# Designing a minibinder against a hydrogenase maturation protease

The target is a hydrogenase maturation protease from Pleurocapsales.

Target sequence: MISVKSLVIGYGNSLRSDDAIGIEVAKIVASWHLPNVRSLALHQLTPELAVELVKVELAIFVDASEAANSDVVELHALKPSTSLDLKSHFSDPKALLGLTQALFGKSPQAWWVIVPGVDFQLGDRLTPTAQQGIEQASNEVKNLLNTMGKVRTTNYHPSSPIGSKKTENHARSQYDAKYFRYCDRSSTAK

Starting binder sequence: MSKKEEKRKAKRAFSNFIRRVLKAKGFDVSDAKNPEDLLKLLEKKDKELYEIFKKIFSAMLKAIDN

Predicted complex (target, then binder):
């Protein structure tokens, strides 16, 4: 069985408490050592990511959002923006997908996993809400990778949350966490 | 970091970006030594892509000057 090439991108400012949620999810995904899955932990989205996005069939963006009164992880199917918006510094994954489409004539199937956080002040600690959100988001990412990232036909519709099992299949990736964080740190600051 | 140094880093990052896109599209970029050479090559090979990269670079520099 062959999974499709997938890219998980967790992003946020790790010096801003719960804004590190996406980074932590990306680290968890990297620890699964899944075949055909690359995971990037980044401070922010940058236009150079279009080169990585064109190489994959599935992209999953993981971001923190300020919670109102909800602990629920949100899942949004993404489409590339129809107009090329260069003013956003590509903080919106729809704009980055639009750039990918414009540069290469294609872009991957994409999902936005939005994880609630409650404390975005300077700090290196995660709130209990963020910790629960990281676990929930990791399960949703695993579900997306299993259902959208694997070319499988099943006779049964999944009716339960993805379990917490982690695959031990290790296809060596040419990435590591240092490399992925290093690639984009100097291009812009938010 | 000074704005002049930020612009130098931005130009270097931009050159790397163009180079990666051109390589991904199958173009040979070994003879291009600087951003201007890369833009000239891009303009010759793919004018539509060249216009996109011009806009990206202008936006990058404007953000530094803000």
């Amino acid at each position: 069985m062959i999974s499709v090439k997938s890219l998980v991108i967790g992003y946020g400012n790790s010096l801003r408490s719960d804004d590190a949620i996406g980074i932590e999810v990306a680290k968890i995904v990297a620890s699964w050592h899944l075949p055909n899955v690359r995971s990037l932990a980044l401070h922010q989205l940058t236009p150079e990511l279009a080169v990585e996005l064109v190489k994959v069939e599935l992209a999953i963006f993981v971001d923190a959002s300020e919670a109102a009164n909800s602990d629920v992880v949100e899942l949004h199917a993404l489409k590339p923006s129809t107009s090329l918006d260069l003013k956003s510094h590509f903080s919106d994954p729809k704009a980055l997908l639009g750039l990918t489409q414009a540069l290469f004539g294609k872009s991957p199937q994409a999902w936005w996993v939005i994880v609630p956080g409650v404390d975005f002040q300077l700090g290196d600690r995660l709130t209990p809400t963020a910790q629960q959100g990281i676990e929930q988001a990791s399960n949703e990412v695993k579900n997306l990778l299993n259902t959208m990232g694997k070319v499988r036909t099943t006779n049964y519709h999944p009716s339960s949350p993805i379990g917490s099992k982690k695959t031990e299949n290790h296809a060596r990736s040419q990435y590591d966490a240092k490399y992925f964080r290093y690639c984009d740190r100097s291009s812009t600051a938010k | 970091m000074s704005k002049k140094e930020e612009k130098r880093k931005a130009k270097r990052a931009f050159s790397n970006f163009i180079r990666r896109v051109l390589k991904a599209k199958g173009f040979d970029v070994s003879d291009a030594k600087n951003p201007e050479d890369l833009l000239k090559l891009l303009e010759k090979k793919d004018k539509e892509l060249y216009e996109i990269f011009k806009k990206i670079f202008s936006a990058m520099l404007k953000a530094i000057d803000n």

All structures and binding effects described here are computed, and none has been tested experimentally.

Round 1. What does Ala13Trp do in the binder's first helix? Prediction: It boosts binding. Alanine only grazes target Glu48, whereas tryptophan hydrogen-bonds to it and packs against Pro47, Glu48 and Phe180. The broad ring probably adds enough contact to outweigh binder Phe17 and Arg20 losing touch with target Val51. This variant becomes the parent sequence, the best design so far and the baseline for comparison.

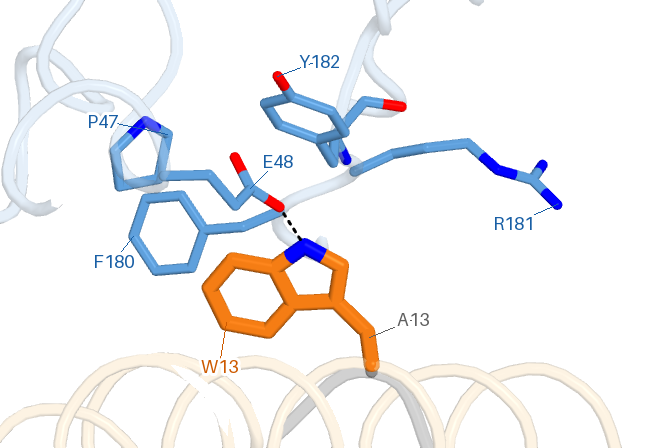
Ala13Trp near target Pro47, Glu48 and Phe180, with the old binder overlaid on the new pose (old side chain gray, new orange, target blue). In every panel, a dashed line is a polar contact in that particular model; the text follows the consensus of the predictions, so the two can differ.

Round 2. How does Ser58Ala, in the third helix, fare? Prediction: Binding is essentially unchanged. Neither side chain makes lasting contact with the target, so the lost hydroxyl seems to matter little. The parent sequence stays.

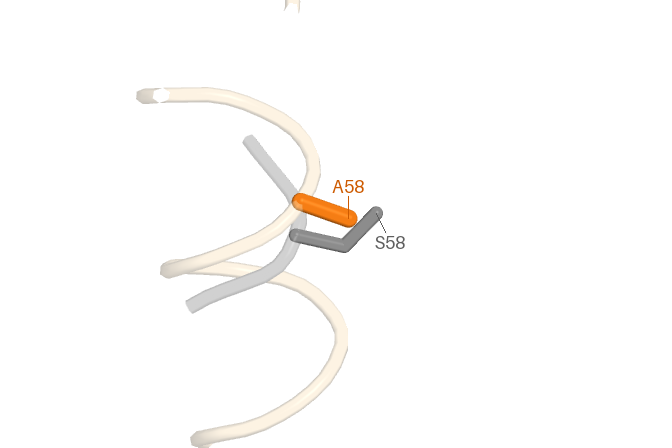
Ser58Ala, with no target residue close enough to draw.

Round 3. What follows from Lys4Glu/Ala24Lys/Ala63Glu? Prediction: Binding is greatly diminished, and no reliable complex emerges. Of the original residues, only Ala24 has a steady contact, against target Phe104. A charged lysine may suit that spot poorly, though the other substitutions could contribute. None is kept.

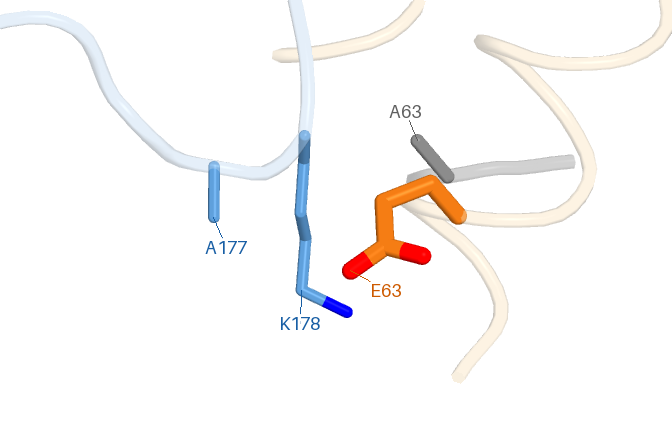
Ala63Glu overlaid on the parent's pose, near target Ala177 and Lys178.

Round 4. What about Ala24Lys/Glu48Lys? Prediction: The effect is strongly negative. The binder's Glu48 has no persistent target contact to lose, yet the model again cannot place the binder with confidence. Suspicion grows around the shared Ala24Lys, and the parent sequence stands.

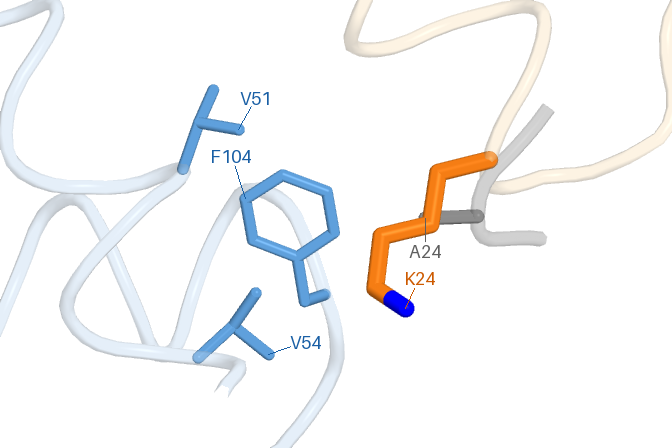
Ala24Lys near target Val51, Val54 and Phe104.

Round 5. How does the pair Ala24Lys/Ala63Glu perform? Prediction: It sharply diminishes binding, leaving the pose uncertain, and is discarded. Restoring Lys4 thus does not rescue the round 3 variant. Lysine beside target Phe104 remains the likeliest cause, although Ala24Lys has not been tested alone.

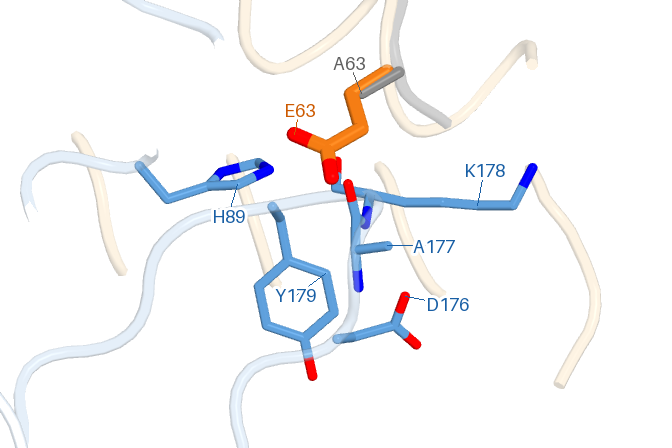
Ala63Glu overlaid on the parent's pose, near target His89, Lys178 and Tyr179.

Round 6. What happens with Glu6Gln, early in the first helix? Prediction: The effect is neutral. The binder shifts its pose, but neither glutamate nor glutamine steadily engages the target, suggesting that this charge is dispensable. The parent sequence is retained.

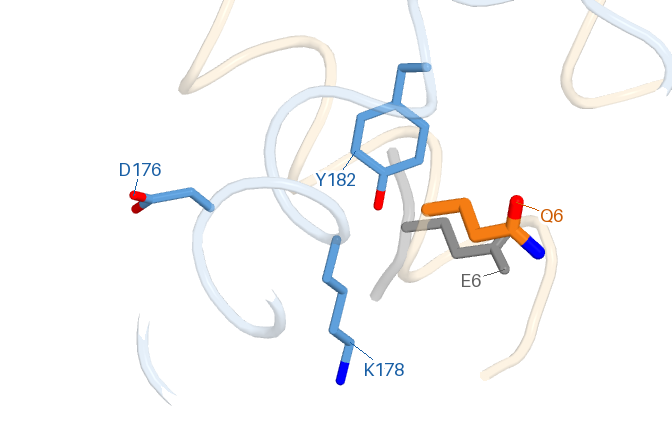
Glu6Gln with target Asp176, Lys178 and Tyr182.

Round 7. How does Lys25Trp affect the first helix's fit? Prediction: Binding falls steeply, with no dependable pose. Lys25 lays its hydrocarbon stem against target Phe104 and hydrogen-bonds to the backbone of Leu103. A rigid tryptophan probably cannot reproduce that combination of reach and polar tip, so lysine stays.

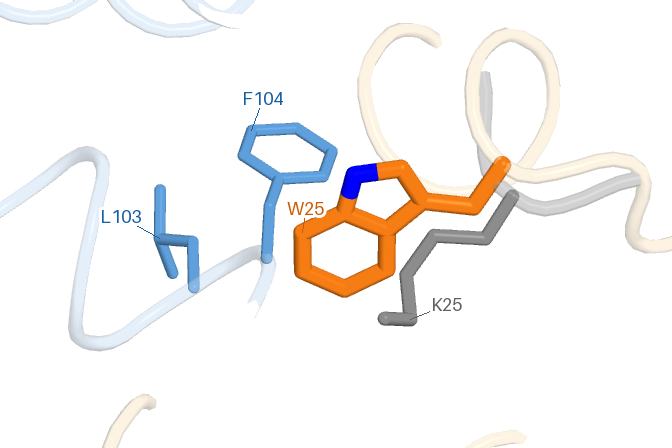
Lys25Trp overlaid on the parent's pose, near target Leu103 and Phe104.

Round 8. What is the effect of Leu49Glu in the third helix? Prediction: It is strongly negative. Binder Leu49 rests against target Leu103, and with glutamate there is no convincing complex. Burying a carboxylate against a nonpolar side chain costs it favorable interactions with water, which plausibly explains the result. The substitution is dropped.

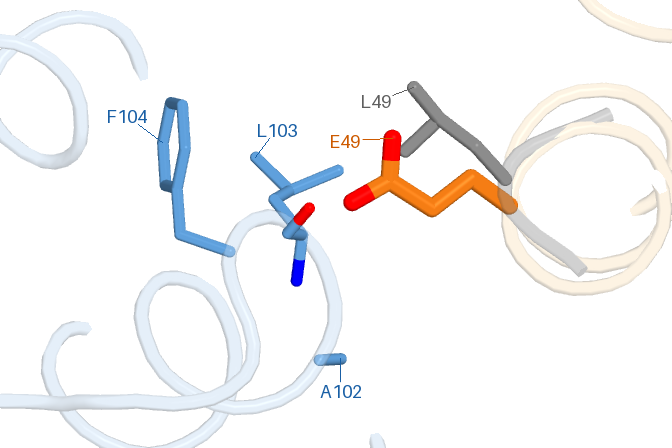
Leu49Glu overlaid on the parent's pose, near target Ala102, Leu103 and Phe104.

Round 9. And Ile52Lys, one helical turn along? Prediction: This greatly diminishes binding. Isoleucine contacts target Ala102, while the lysine variant has no well-defined pose. Together with round 8, this suggests that the patch around Ala102 and Leu103 prefers nonpolar partners to either charge. Ile52 remains.

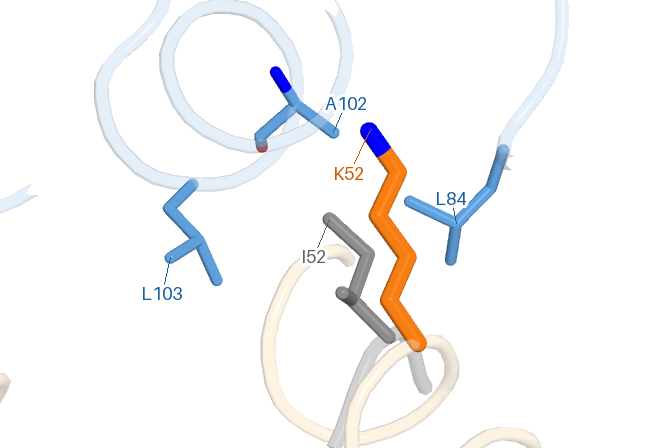
Ile52Lys overlaid on the parent's pose, near target Leu84, Ala102 and Leu103.

Round 10. What does Ala24Lys/Ile56Met/Met60Arg bring? Prediction: The effect is heavily negative, and the binder's placement is unresolved. In the parent sequence, Ile56 only brushes target Leu86 and Leu99, and Met60 only brushes Tyr179. The recurring Ala24Lys, beside target Phe104, may mask whatever the other two substitutions do. The set is rejected.

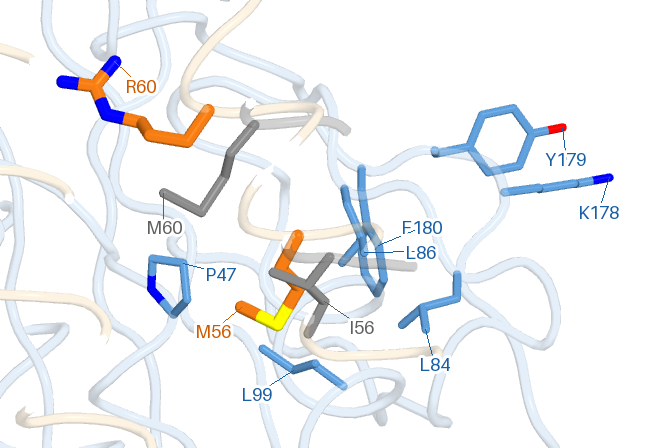
Ile56Met and Met60Arg near target Pro47, Leu86, Leu99 and Tyr179.

Round 11. How does Leu49Val/Met60Arg compare? Prediction: It greatly boosts binding. The smaller valine preserves the nonpolar contact with target Leu103, while position 60 trades a faint contact with Tyr179 for faint ones with Pro47 and His89. The pose shifts, bringing binder Arg20 back against target Val51 and binder Lys55 against target Leu86. Better overall seating may explain the gain, but neither substitution can be credited separately. Both enter the parent sequence.

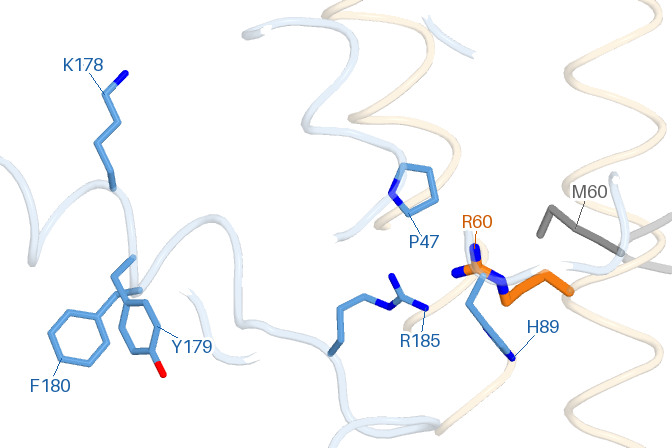
Met60Arg near target Pro47, His89 and Tyr179.

Round 12. What comes of Lys23Glu/Lys55Glu/Ile56Met? Prediction: The effect is positive. Binder position 23 stays clear of the interface, and Glu55 leans on target Leu86 as the lysine did. Position 56 moves from target Phe90 to Leu86. As the pose adjusts, binder Ile52 swaps target Leu84 for Leu86, and binder Ala59 meets target Lys87. Gathering side chains around this loop leucine may be what helps, though the individual contributions are unknown. All three substitutions join the parent sequence.

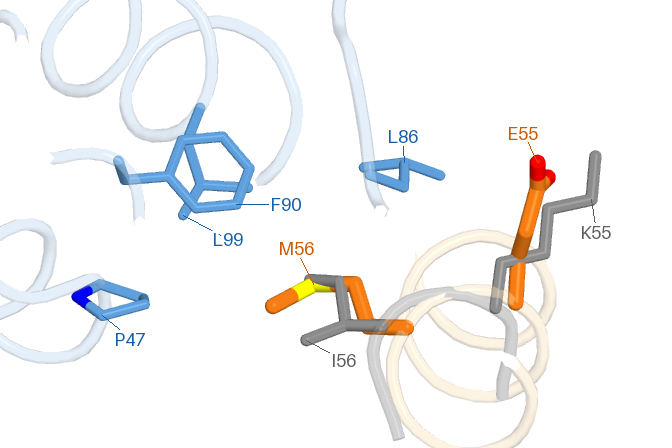
Ile56Met and Lys55Glu near target Leu86, Phe90 and Leu99.

Round 13. What does Phe17Asp do to the first helix's contribution? Prediction: It diminishes binding severely, and no credible pose remains. Phe17 spans target Pro47, Glu48, Val51 and Leu103. Aspartate removes that wide nonpolar surface and would put a negative charge near Glu48, both likely penalties. Phenylalanine is kept.

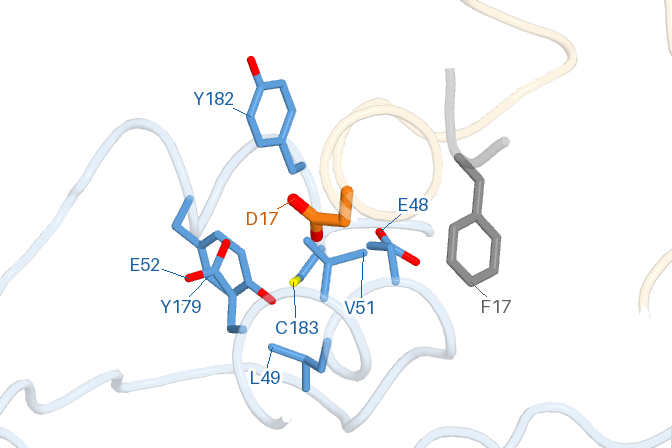
Phe17Asp overlaid on the parent's pose, near target Glu48, Val51 and Glu52.

Round 14. How does Lys9Thr/Lys25Val/Glu55Tyr turn out? Prediction: The effect is strongly negative. Position 9 has no steady contact either way, and Tyr55 still touches target Leu86. Val25 keeps the contact with target Phe104 but cannot make lysine's hydrogen bond to the Leu103 backbone. That loss fits round 7, although the accompanying substitutions may share the blame. The parent sequence is unchanged.

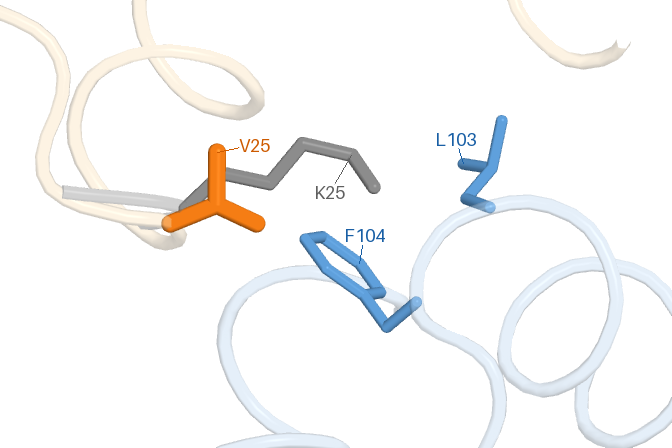
Lys25Val near target Leu103 and Phe104.

Round 15. What results from Phe17Leu/Arg20Asp? Prediction: The pair diminishes binding. Leucine retains only target Glu48 from phenylalanine's partners. Asp20 still touches target Val51 and exchanges the salt bridge with Glu52 for one with Lys178, while binder Trp13 picks up target Tyr182. These new contacts apparently fail to compensate, and neither substitution is adopted.

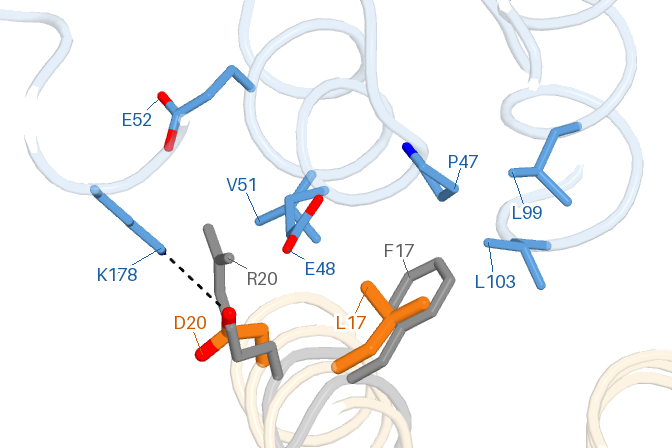
Arg20Asp and Phe17Leu near target Glu48, Val51, Glu52 and Lys178.

Round 16. Where does Glu6Gln/Arg20Met/Ala24Gln lead? Prediction: Binding stays about level. The pose shifts, with Gln6 still off the interface. Met20 gives up the salt bridge to target Glu52 but packs against Glu48 and Val51. Gln24 keeps target Phe104 and also reaches the target's Val51, Val54 and Lys55, so gains and losses may cancel. Since glutamine fits here, lysine's apparent trouble at position 24 may lie more in charge than size. The parent sequence holds.

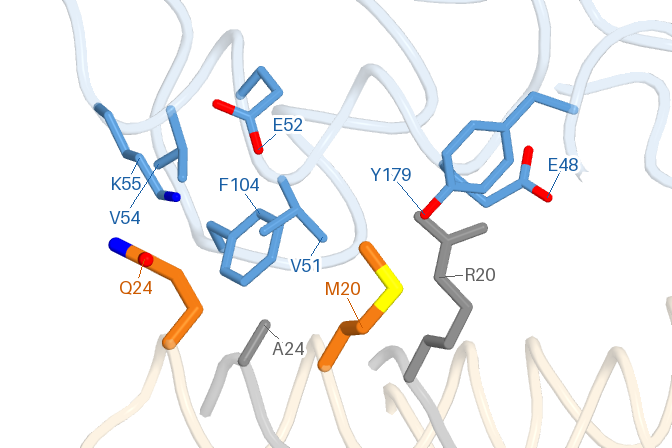
Arg20Met and Ala24Gln near target Glu48, Val51, Glu52 and Phe104.

Round 17. What is the effect of Phe17Ile/Glu55Val? Prediction: Binding is greatly diminished. Like leucine, isoleucine touches only target Glu48, letting go of Pro47, Val51 and Leu103. Val55 stays against target Leu86, and binder Met56 gains target Leu99. The missing aromatic ring is a plausible cause, but Glu55 is also replaced in round 14, so its loss could matter too. The variant is set aside.

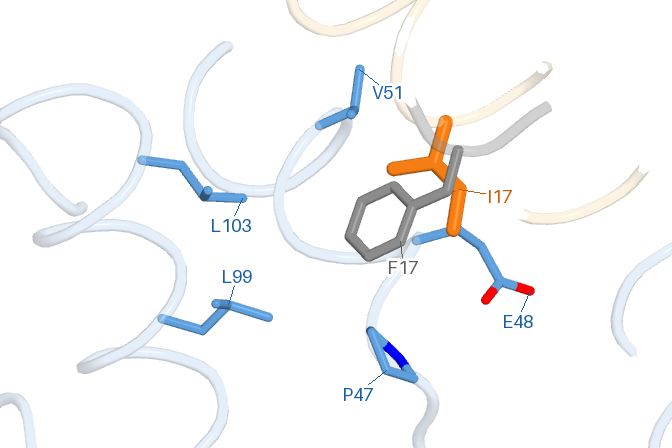
Phe17Ile near target Pro47, Glu48, Val51 and Leu103.

The best design overall comes from round 12 and carries Ala13Trp/Lys23Glu/Leu49Val/Lys55Glu/Ile56Met/Met60Arg. It has a confidently modeled interface and is predicted to bind far better than the starting binder.

Final binder sequence: MSKKEEKRKAKRWFSNFIRRVLEAKGFDVSDAKNPEDLLKLLEKKDKEVYEIFKEMFSARLKAIDN

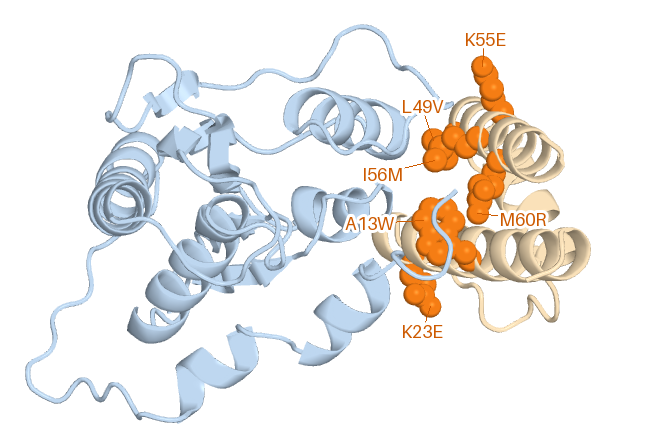
The final complex, with the target pale blue, the binder pale orange and side chains that differ from the start as orange spheres.

For this target, the predictions favor a largely nonpolar face built from the binder's first and third helices. On the first, they favor large aromatics: Trp13 over target Pro47 and Glu48, and Phe17 extending to Val51 and Leu103. Binder Val21 and Ala24 cover target Phe104, joined by Lys25, whose long side chain also hydrogen-bonds to the Leu103 backbone. Binder Arg20 pairs with target Glu52, though methionine is tolerated alongside Gln24.

On the third helix, the predictions favor hydrophobic residues at 49, 52 and 53 around target Leu103. Binder Ile52, Glu55 and Met56 gather around target Leu86, with Ala59 against Lys87. Positions 6 and 58 each accept a conservative substitution.

The changes to avoid are those that put charge into the nonpolar contacts (aspartate at 17, glutamate at 49, lysine at 52 and probably at 24) and, on the variants tried, those that remove the ring of Phe17 or the hydrogen-bonding tip of Lys25.